Reshaping an antibody Fv against a ThiamineS protein

The target is a ThiamineS protein from Eubacteriales, or possibly one domain of it.

Target sequence: MQIKIKVTGLLTEYFPVGKGILPLHIEKPLTIKEILKLIPLSHELVMTVLVNGQRQDLSYIPPDEAEIVLISPLAGG

The site spans helix, strand and loop. It offers aromatic rings at Y14 and F15, nonpolar side chains at P16, L22, L24, I39, P40 and L41, and polar groups at E13, K19, S42 and E44.

The binder is an antibody Fv, which starts as: VH: EVQLVQSGAEVKKPGSSVKVSCKASGGSIRKYEYSWVRQAPGQGLEWMGAIFLILGSENYAQKFQGRVTITADESTSTAYMELSSLRSEDTAVYYCARAKRWPSVLEYWGQGTLVTVSS VL: NFMLTQPHSVSESPGKTVTISCTRSSGNIGDYFLQWYQQRPGSAPTTVIYEGTKRPSGVPDRFSGSIDSSSNSASLTISGLKTEDEADYYCQSYELNYGTGIFGGGTKLTVL

Folding the sequences together gives this model.
């Protein structure tokens, strides 16, 4: 299944595909927390998660072709 | 303009450990990914792992999981790679390399550190 | 895990064009970033292509990269071949699910 991760703010500097868009191919449904373990980003740097525009927690399992937006409170802020 | 300066060559015995340093002169270590890549004599490049301090992450190639530890010291702008339980096949040049973003493009490379493992 | 397979060596004359292939064993090569590195004898590698097709500043435009989804392969093409292009060339890609980078076995380019 395919998902897209979009980062915001200062994180966009570190995930450059489509200016902070990172497509992922995953073999099975995963929680947001599990998905974040597949990339070099600590989930502790994520304040808010939007899945297809709706706020979700880290235990949510996104559907196929979901857009996951990660909102950070600023690194070091 | 950034230089990655690695520690000098080492000769090690089988079963021992080696810790190679990579000092980033003229730059911050926190905002970049530091990868370790090795090259055995006459062989190709082999990615070992990386640390990305500002993103809070460490990643290791499965082949080296459990034998390699990658660390960084922000106060000295130095990344480290430690490889344990050394064998003769670990004889290689060990490179550190820096990337600005993930997935990594390794833009700057250290000069390499030869580690020779012999009895 | 996956492998990146490159020809062991290629050769071509100055002024001609050479293409070095890099075939991915599993997963769609177009779904992952792919880099090309040049390593001259006795030197550390340098980047000549990133993100499949892009050139870093300072790399001549005679270096180009492409992706072919039908063969699941990437290509590095060097036109107007010069003797200074004689080097080893490595492709690299990622397994996003593990965050690991993997290099191809390398291709020795000889300019005759």
């Amino acid at each position: 299944m395919q998902i897209k991760i979009k980062v915001t703010g200062l994180l966009t500097e570190y995930f450059p595909v489509g200016k902070g868009i990172l497509p992922l191919h995953i073999e099975k449904p995963l929680t947001i927390k599990e998905i974040l373990k597949l990339i070099p980003l600590s989930h502790e740097l994520v304040m808010t998660v939007l899945v297809n525009g709706q706020r979700q927690d880290l235990s949510y399992i996104p559907p196929d072709e979901a857009e996951i937006v990660l909102i950070s409170p600023l690194a070091g802020g | 303009e950034v230089q990655l300066v690695q520690s000098g060559a080492e000769v090690k015995k089988p079963g021992s450990s080696v810790k190679v340093s990579c000092k980033a002169s003229g730059g911050s270590i926190r905002k970049y990914e530091y990868s370790w890549v090795r090259q055995a004599p006459g062989q190709g490049l082999e990615w070992m792992g990386a640390i990305f301090l500002i993103l809070g992450s460490e990643n290791y190639a499965q082949k080296f999981q459990g034998r390699v530890t990658i660390t960084a010291d922000e106060s000295t702008s130095t990344a480290y790679m430690e490889l344990s339980s050394l064998r003769s096949e670990d004889t290689a040049v060990y490179y550190c390399a820096r990337a600005k973003r993930w997935p990594s493009v390794l833009e700057y490379w250290g000069q390499g550190t030869l580690v020779t493992v012999s009895s | 895990n996956f492998m990146l397979t490159q020809p062991h060596s290629v050769s071509e004359s100055p002024g001609k064009t050479v293409t070095i292939s890099c075939t991915r064993s599993s997963g769609n090569i177009g779904d992952y970033f792919l880099q090309w590195y040049q390593q001259r004898p006795g030197s550390a590698p340098t980047t000549v292509i990133y993100e499949g097709t892009k050139r870093p500043s300072g790399v001549p435009d005679r270096f180009s990269g492409s992706i072919d989804s039908s063969s699941n392969s990437a290509s590095l093409t060097i036109s107007g071949l010069k003797t200074e292009d004689e080097a080893d060339y490595y492709c690299q890609s990622y397994e996003l699910n593990y965050g690991t980078g993997i290099f191809g076995g390398g291709t020795k380019l000889t300019v005759l």

Binder residues carry H: for the heavy chain or L: for the light chain, and unprefixed residues belong to the target. Numbering runs sequentially along each chain. All structures and outcomes here are computed predictions about the interface, not measurements. Each step makes its swaps on the baseline, the best design up to that point.

Step 1. Q: H:F52 rests on Y14, L:L96 lies against L24, and L:G99 grazes L38. How would binding shift with F to E at position H:52, L to V at L:96 and G to R at L:99? A: It would likely weaken greatly, so the baseline stays. No reliable pose emerges. A carboxylate may be a poor substitute for a ring against Y14, though any of these swaps could contribute.

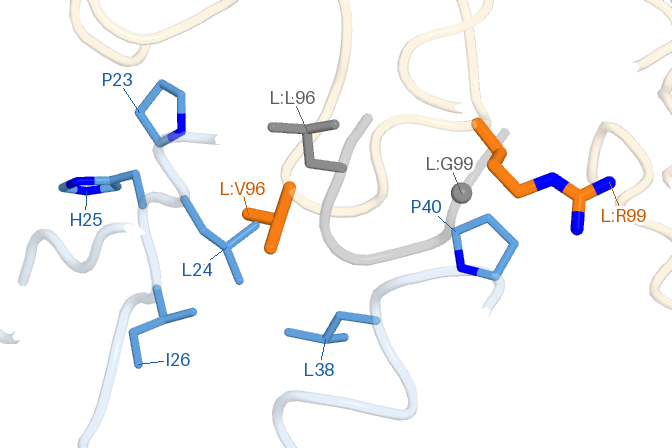
L to V at L:96 and G to R at L:99 appear with old side chains gray, new ones orange, and target residues, including L24 and L38, blue. In every panel, a dashed line is a polar contact in that particular model; some don't hold up in repeat predictions, and the text doesn't count them.

Step 2. Q: H:L55 nestles among Y14, F15, P40 and L41, with a backbone hydrogen bond to S42. H:W102 contacts F15, L22, I39 and P40, with a backbone bond to Y14. Do L to R at position H:55 and W to E at H:102 reduce affinity? A: Yes, predicted affinity falls sharply, and both are discarded. The binder cannot be placed with confidence, plausibly because charges now face a greasy surface that cannot replace their surrounding water.

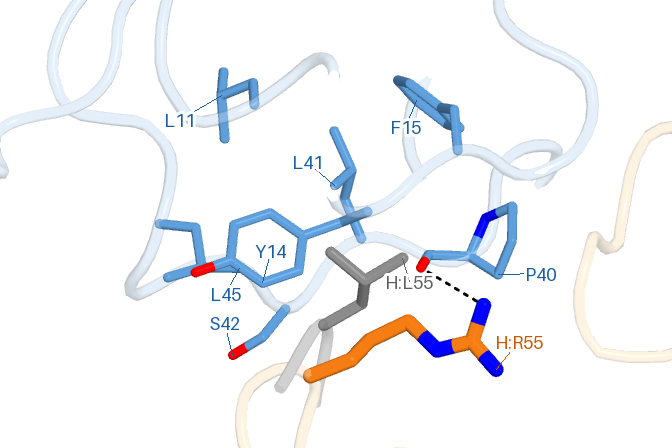
L to R at H:55 is shown with Y14, F15, L41 and S42.

Step 3. Q: H:I54 leans on Y14, while H:W102 covers the patch around F15 and P40. Can I order I to S at position H:54 and W to M at H:102 without worrying about losing binding? A: No, binding is expected to drop steeply, and neither is kept. The pose is uncertain. Both replacements are smaller, so lost nonpolar coverage is a reasonable guess.

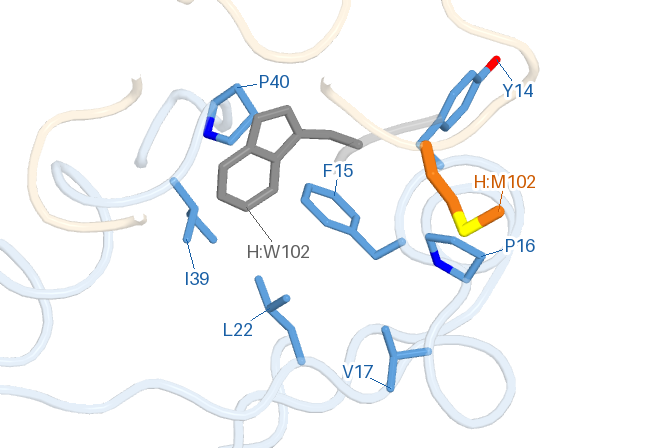
W to M at H:102 is laid onto the earlier pose beside F15, L22, I39 and P40.

Step 4. Q: H:G56 only brushes S42, and L:Y32 has no consistent target contact. How would you characterise G to R at position H:56 with Y to W at L:32? A: Favourable: predicted binding improves, and both enter the baseline. H:R56 forms a salt bridge with E44 and lies against L45, L:W32 grazes L24, and H:R101 gains contact with E13. The larger side chains may widen the interface, but their contributions cannot be separated.

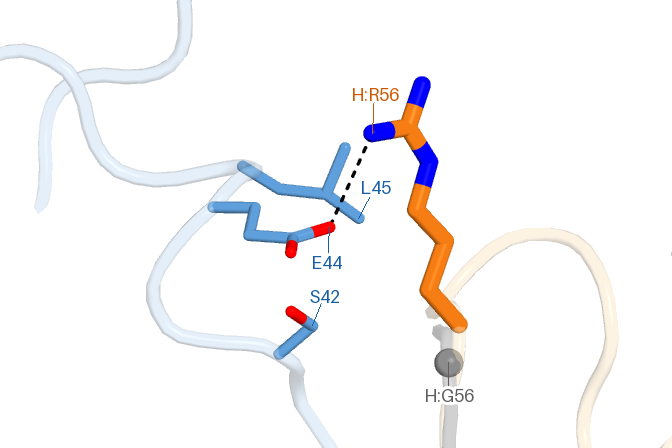
G to R at H:56 is shown with S42, E44 and L45.

Step 5. Q: H:W102 now contacts F15, I39 and P40, and L:F33 sits on P16. Are W to L at position H:102 and F to Y at L:33 harmful or helpful to the complex? A: Very harmful, by prediction, so the baseline holds. H:L102 keeps F15, P40 and the backbone bond to Y14 but loses I39, which L:L96 picks up. L:Y33 still meets P16. Leucine may fit poorly in the loop as it stands, though these modest contact changes hardly explain so large a loss.

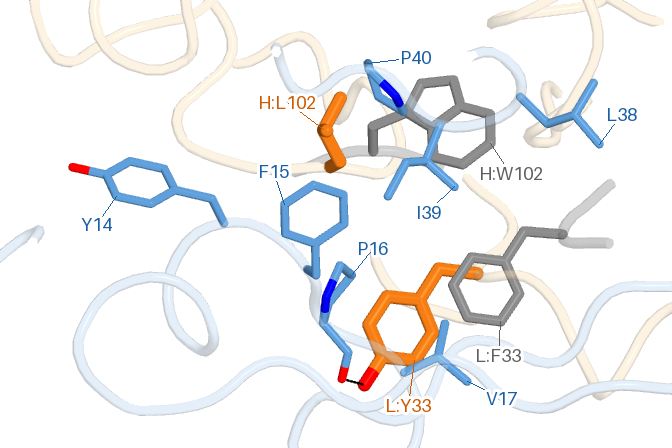
W to L at H:102 and F to Y at L:33 appear with F15, P16, I39 and P40.

Step 6. Q: H:R101 touches E13, Y14 and P16 and hydrogen bonds to the E13 backbone, while H:W102 covers F15, I39 and P40. How would binding shift with R to K at position H:101 and W to L at H:102? A: It would likely weaken greatly, and the pair is dropped. H:K101 touches only Y14, and H:L102 again loses I39, while L:L96 gains H25. Thinner contact along this heavy-chain loop, CDR-H3, may be responsible.

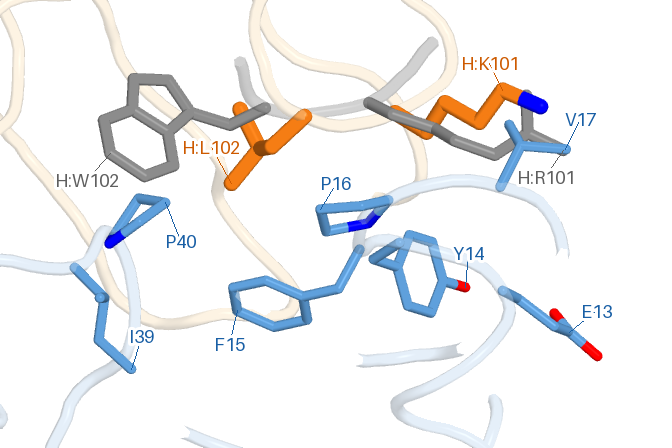
R to K at H:101 and W to L at H:102 appear with E13, Y14, F15 and P40.

Step 7. Q: H:S57 sits against P40, and L:F33 against P16. Do S to M at position H:57 and F to D at L:33 reduce affinity? A: Yes, computed affinity decreases sharply, and the baseline stands. There is no trustworthy pose to inspect. Methionine may crowd P40, or aspartate may fail to replace an aromatic face, which is a good partner for proline.

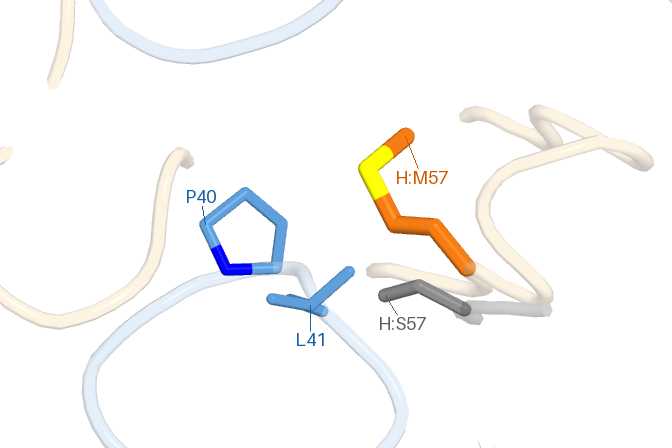
S to M at H:57 is shown beside P40 and L41.

Step 8. Q: H:R56 pairs with E44 and touches L45, while H:S57 meets P40. Can I order R to Y at position H:56 and S to L at H:57 without risking binding? A: No, predicted binding drops a long way, so neither carries forward. The new contacts are unresolved. Tyrosine cannot form the salt bridge, and leucine may be too bulky for the serine's place.

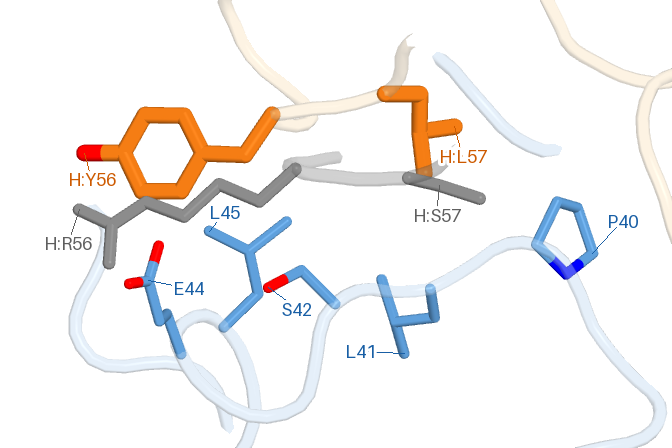
R to Y at H:56 and S to L at H:57 appear with P40, E44 and L45.

Step 9. Q: H:P103 lies against P16, and L:W32 lightly touches L24. What is the effect of P to S at position H:103 with W to R at L:32? A: Strongly unfavourable: modelled binding suffers, and both are set aside. No dependable pose is found, so contacts cannot explain the loss. Arginine may be ill suited to the nonpolar surface near L24.

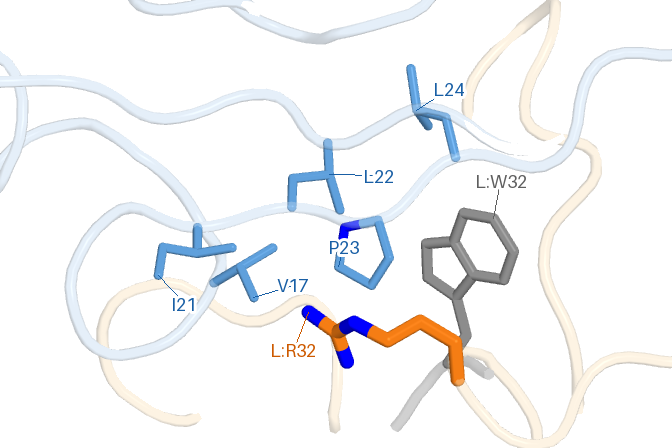
W to R at L:32 is shown with L22, P23 and L24.

Step 10. Q: H:W102 covers F15, I39 and P40, whereas L:N28 makes no lasting contact. Are W to Q at position H:102 and N to S at L:28 harmful or helpful? A: They are predicted to be very harmful, leaving the baseline unchanged. The binder's placement is unclear. A polar amide on that hydrophobic patch is the likelier cause, although it is not tested alone.

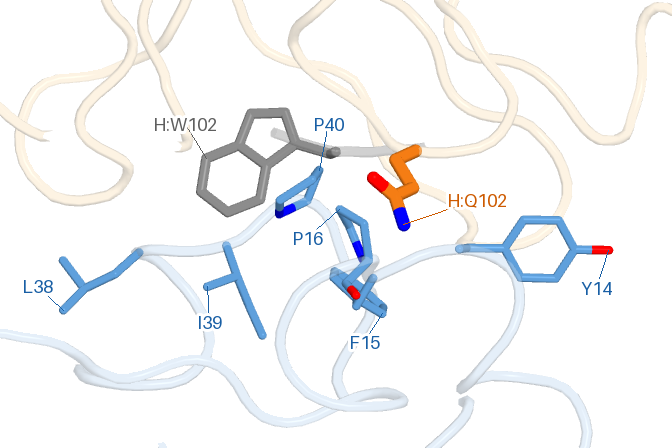
W to Q at H:102 is overlaid on the earlier pose with F15, I39 and P40.

Step 11. Q: H:E33 skims P40, H:F52 rests on Y14, and H:S57 contacts P40. How would binding shift with E to R at position H:33, F to I at H:52 and S to R at H:57? A: It is expected to weaken severely, and none is retained. No convincing pose results. Long, charged arginines may crowd P40, while isoleucine removes an aromatic partner of Y14.

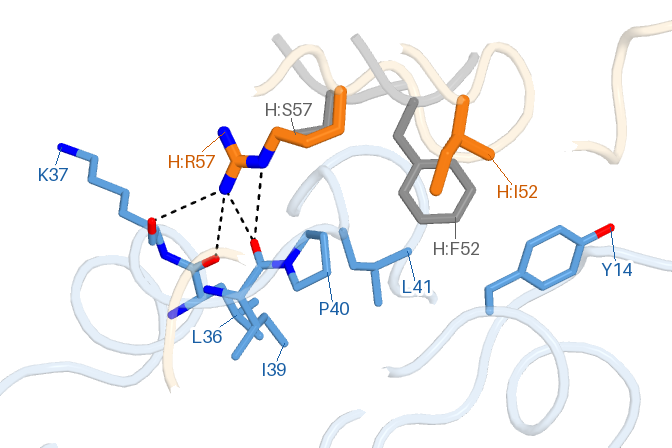
S to R at H:57 and F to I at H:52 appear with Y14, P40 and L41.

Step 12. Q: H:W102 contacts F15, I39 and P40, while H:P103 and L:F33 both touch P16. Do W to L at position H:102, P to G at H:103 and F to Y at L:33 reduce affinity? A: No, predicted affinity rises greatly, and all three join the baseline. H:L102 holds F15, P40 and the Y14 backbone bond, while H:G103 has no stable contact. L:Y33 keeps P16, reaches K19 and hydrogen bonds to the G18 backbone. Elsewhere, H:R56 gains S42, H:N59 gains P40, and H:R101 bonds to the T12 backbone, although H:L55 loses P40 and H:R101 loses P16. Only the glycine distinguishes this design from step 5, so it makes the difference in this combination. Replacing rigid proline probably frees the loop and lets the neighbouring side chains settle.

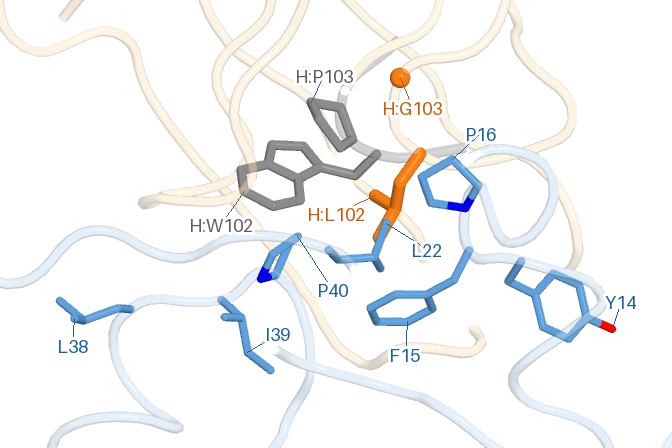
W to L at H:102 and P to G at H:103 appear with Y14, F15, P16 and P40.

Step 13. Q: H:K31 touches Y14 and G77 and bonds to the G76 backbone, while H:R56 contacts S42 and L45 and pairs with E44. Can I order K to R at position H:31 and R to G at H:56 without losing binding? A: Yes, binding is predicted to hold about steady, though the baseline is not replaced. H:R31 keeps only Y14, H:G56 skims S42 and L45, and H:S57 gains a hydrogen bond to the P40 backbone. The salt bridge seems dispensable here, or else its loss is compensated.

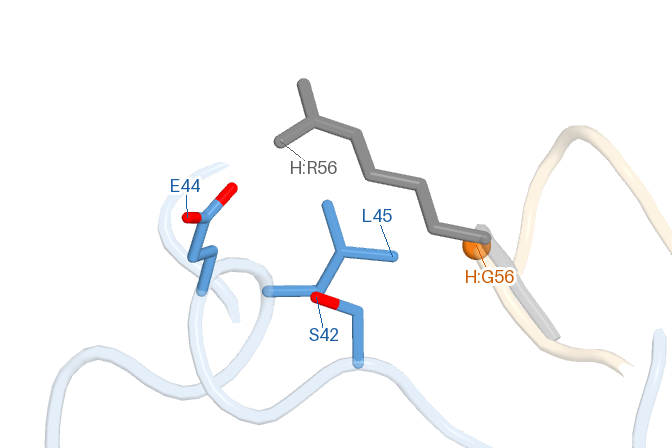
R to G at H:56 is shown with S42, E44 and L45.

Step 14. Q: H:I54 touches Y14, H:L55 sits among Y14, F15 and L41, and L:D31 meets P23. How would you characterise I to D at position H:54, L to M at H:55 and D to V at L:31? A: Strongly unfavourable: predicted binding suffers, and all are rejected. No pose is reliable. As in step 3, a polar residue at H:54 may cover Y14 poorly, but the other swaps could also matter.

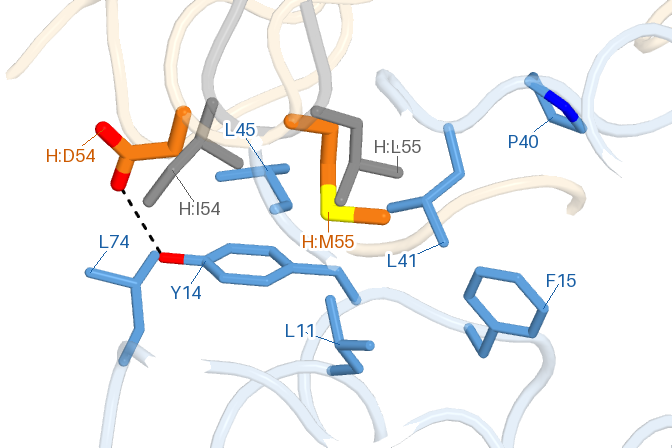
I to D at H:54 and L to M at H:55 appear with Y14, F15 and L41.

Step 15. Q: H:R56 engages S42, E44 and L45, and H:L102 rests on F15 and P40. Are R to G at position H:56 and L to W at H:102 harmful or helpful? A: Harmful in the prediction, so the baseline remains. H:G56 only brushes S42 and L45. H:W102 keeps P40 and the Y14 bond but trades F15 for P16, and H:N59 loses P40. Since step 13 tolerates the same glycine, tryptophan is the likelier cause, perhaps fitting less well beside H:G103.

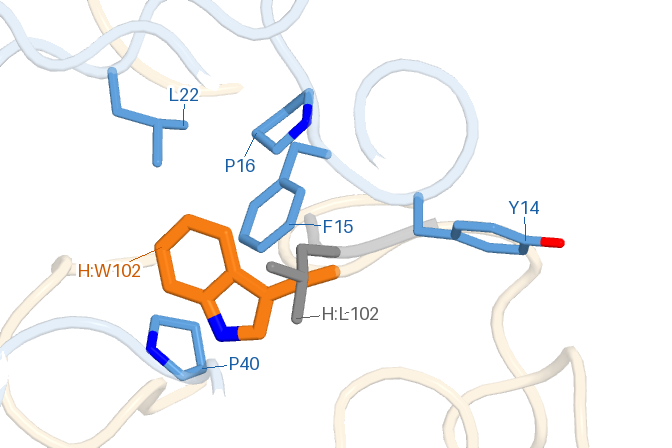
L to W at H:102 is shown with Y14, F15, P16 and P40.

Step 16. Q: H:R101 lies along E13, Y14 and F15 and bonds to the T12 and F15 backbones, while H:E33 and H:L106 lack regular contacts. How would binding shift with E to Q at position H:33, R to K at H:101 and L to F at H:106? A: It would probably not shift much, and the baseline is retained. H:K101 keeps the packing without the hydrogen bonds, and H:Q33 and H:F106 remain unengaged. H:N59 and L:L96 lose P40, and L:Y33 loses its G18 bond. Those interactions may be secondary, or their loss may be offset.

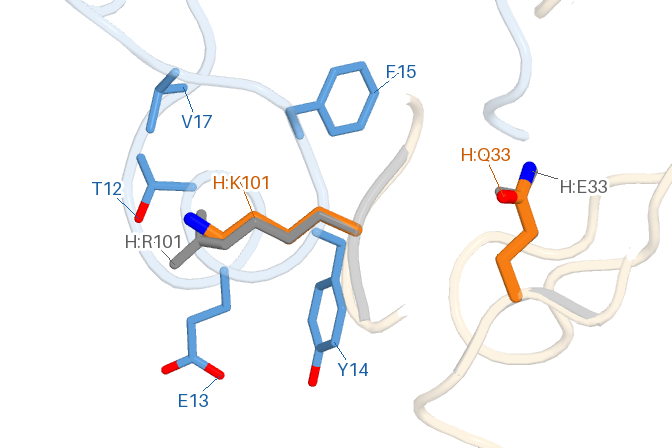
R to K at H:101 and E to Q at H:33 appear with T12, E13, Y14 and F15.

Step 17. Q: H:R101 contacts the stretch from T12 to F15, and L:G101 has no persistent target contact. Do R to K at position H:101 and G to I at L:101 reduce affinity? A: No, computed affinity increases, and both are adopted. H:K101 again lies along E13, Y14 and F15 without the hydrogen bonds, L:I101 makes no lasting contact, and L:Y33 loses its G18 bond. The contacts do not explain the gain. Isoleucine might steady its light-chain loop, but it is not tested alone.

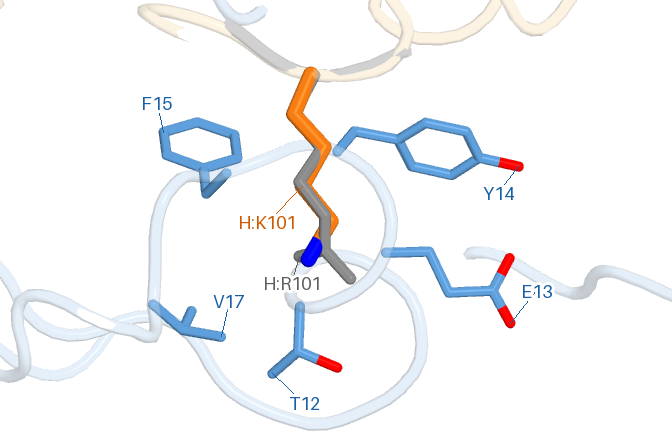
R to K at H:101 is shown with T12, E13, Y14 and F15.

The best design overall combines the swaps from steps 4, 12 and 17. It has a confidently modelled interface and is predicted to bind far better than the start.

Final design: VH: EVQLVQSGAEVKKPGSSVKVSCKASGGSIRKYEYSWVRQAPGQGLEWMGAIFLILRSENYAQKFQGRVTITADESTSTAYMELSSLRSEDTAVYYCARAKKLGSVLEYWGQGTLVTVSS VL: NFMLTQPHSVSESPGKTVTISCTRSSGNIGDWYLQWYQQRPGSAPTTVIYEGTKRPSGVPDRFSGSIDSSSNSASLTISGLKTEDEADYYCQSYELNYGTIIFGGGTKLTVL

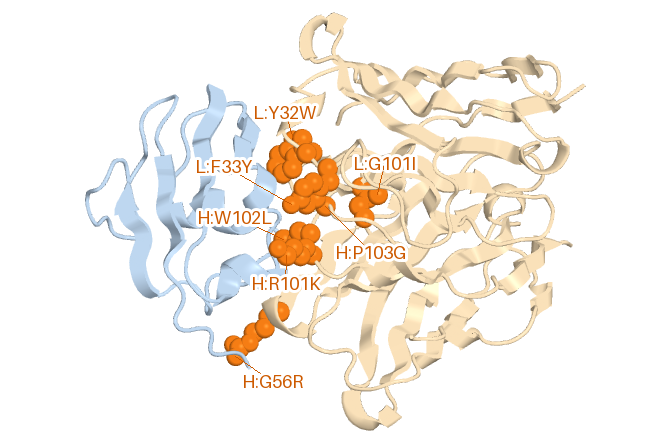
The whole final complex shows the target in pale blue, the binder in pale orange, and side chains that differ from the start as orange spheres.

The predictions favour nonpolar cover over Y14, F15, P40 and L41. That comes from an aromatic ring at H:52 and aliphatic side chains at H:54, H:55 and H:102, with backbone hydrogen bonds from H:55 to S42 and from H:102 to Y14. Leucine at H:102 is favoured only alongside a flexible glycine at H:103, so choose those positions together. Keep H:57 small and H:101 long and basic. Arginine at H:56 reaches E44 but appears optional.

On the light chain, the favoured design places aromatics at L:32 and L:33 around P16, leucine at L:96 against L24 and I39, and isoleucine at L:101, perhaps as indirect support. The predictions argue against polar or charged replacements at H:52, H:54, H:55, H:102, L:32 and L:33, and against bulk at H:57, although each of these warnings rests on swaps made in combination.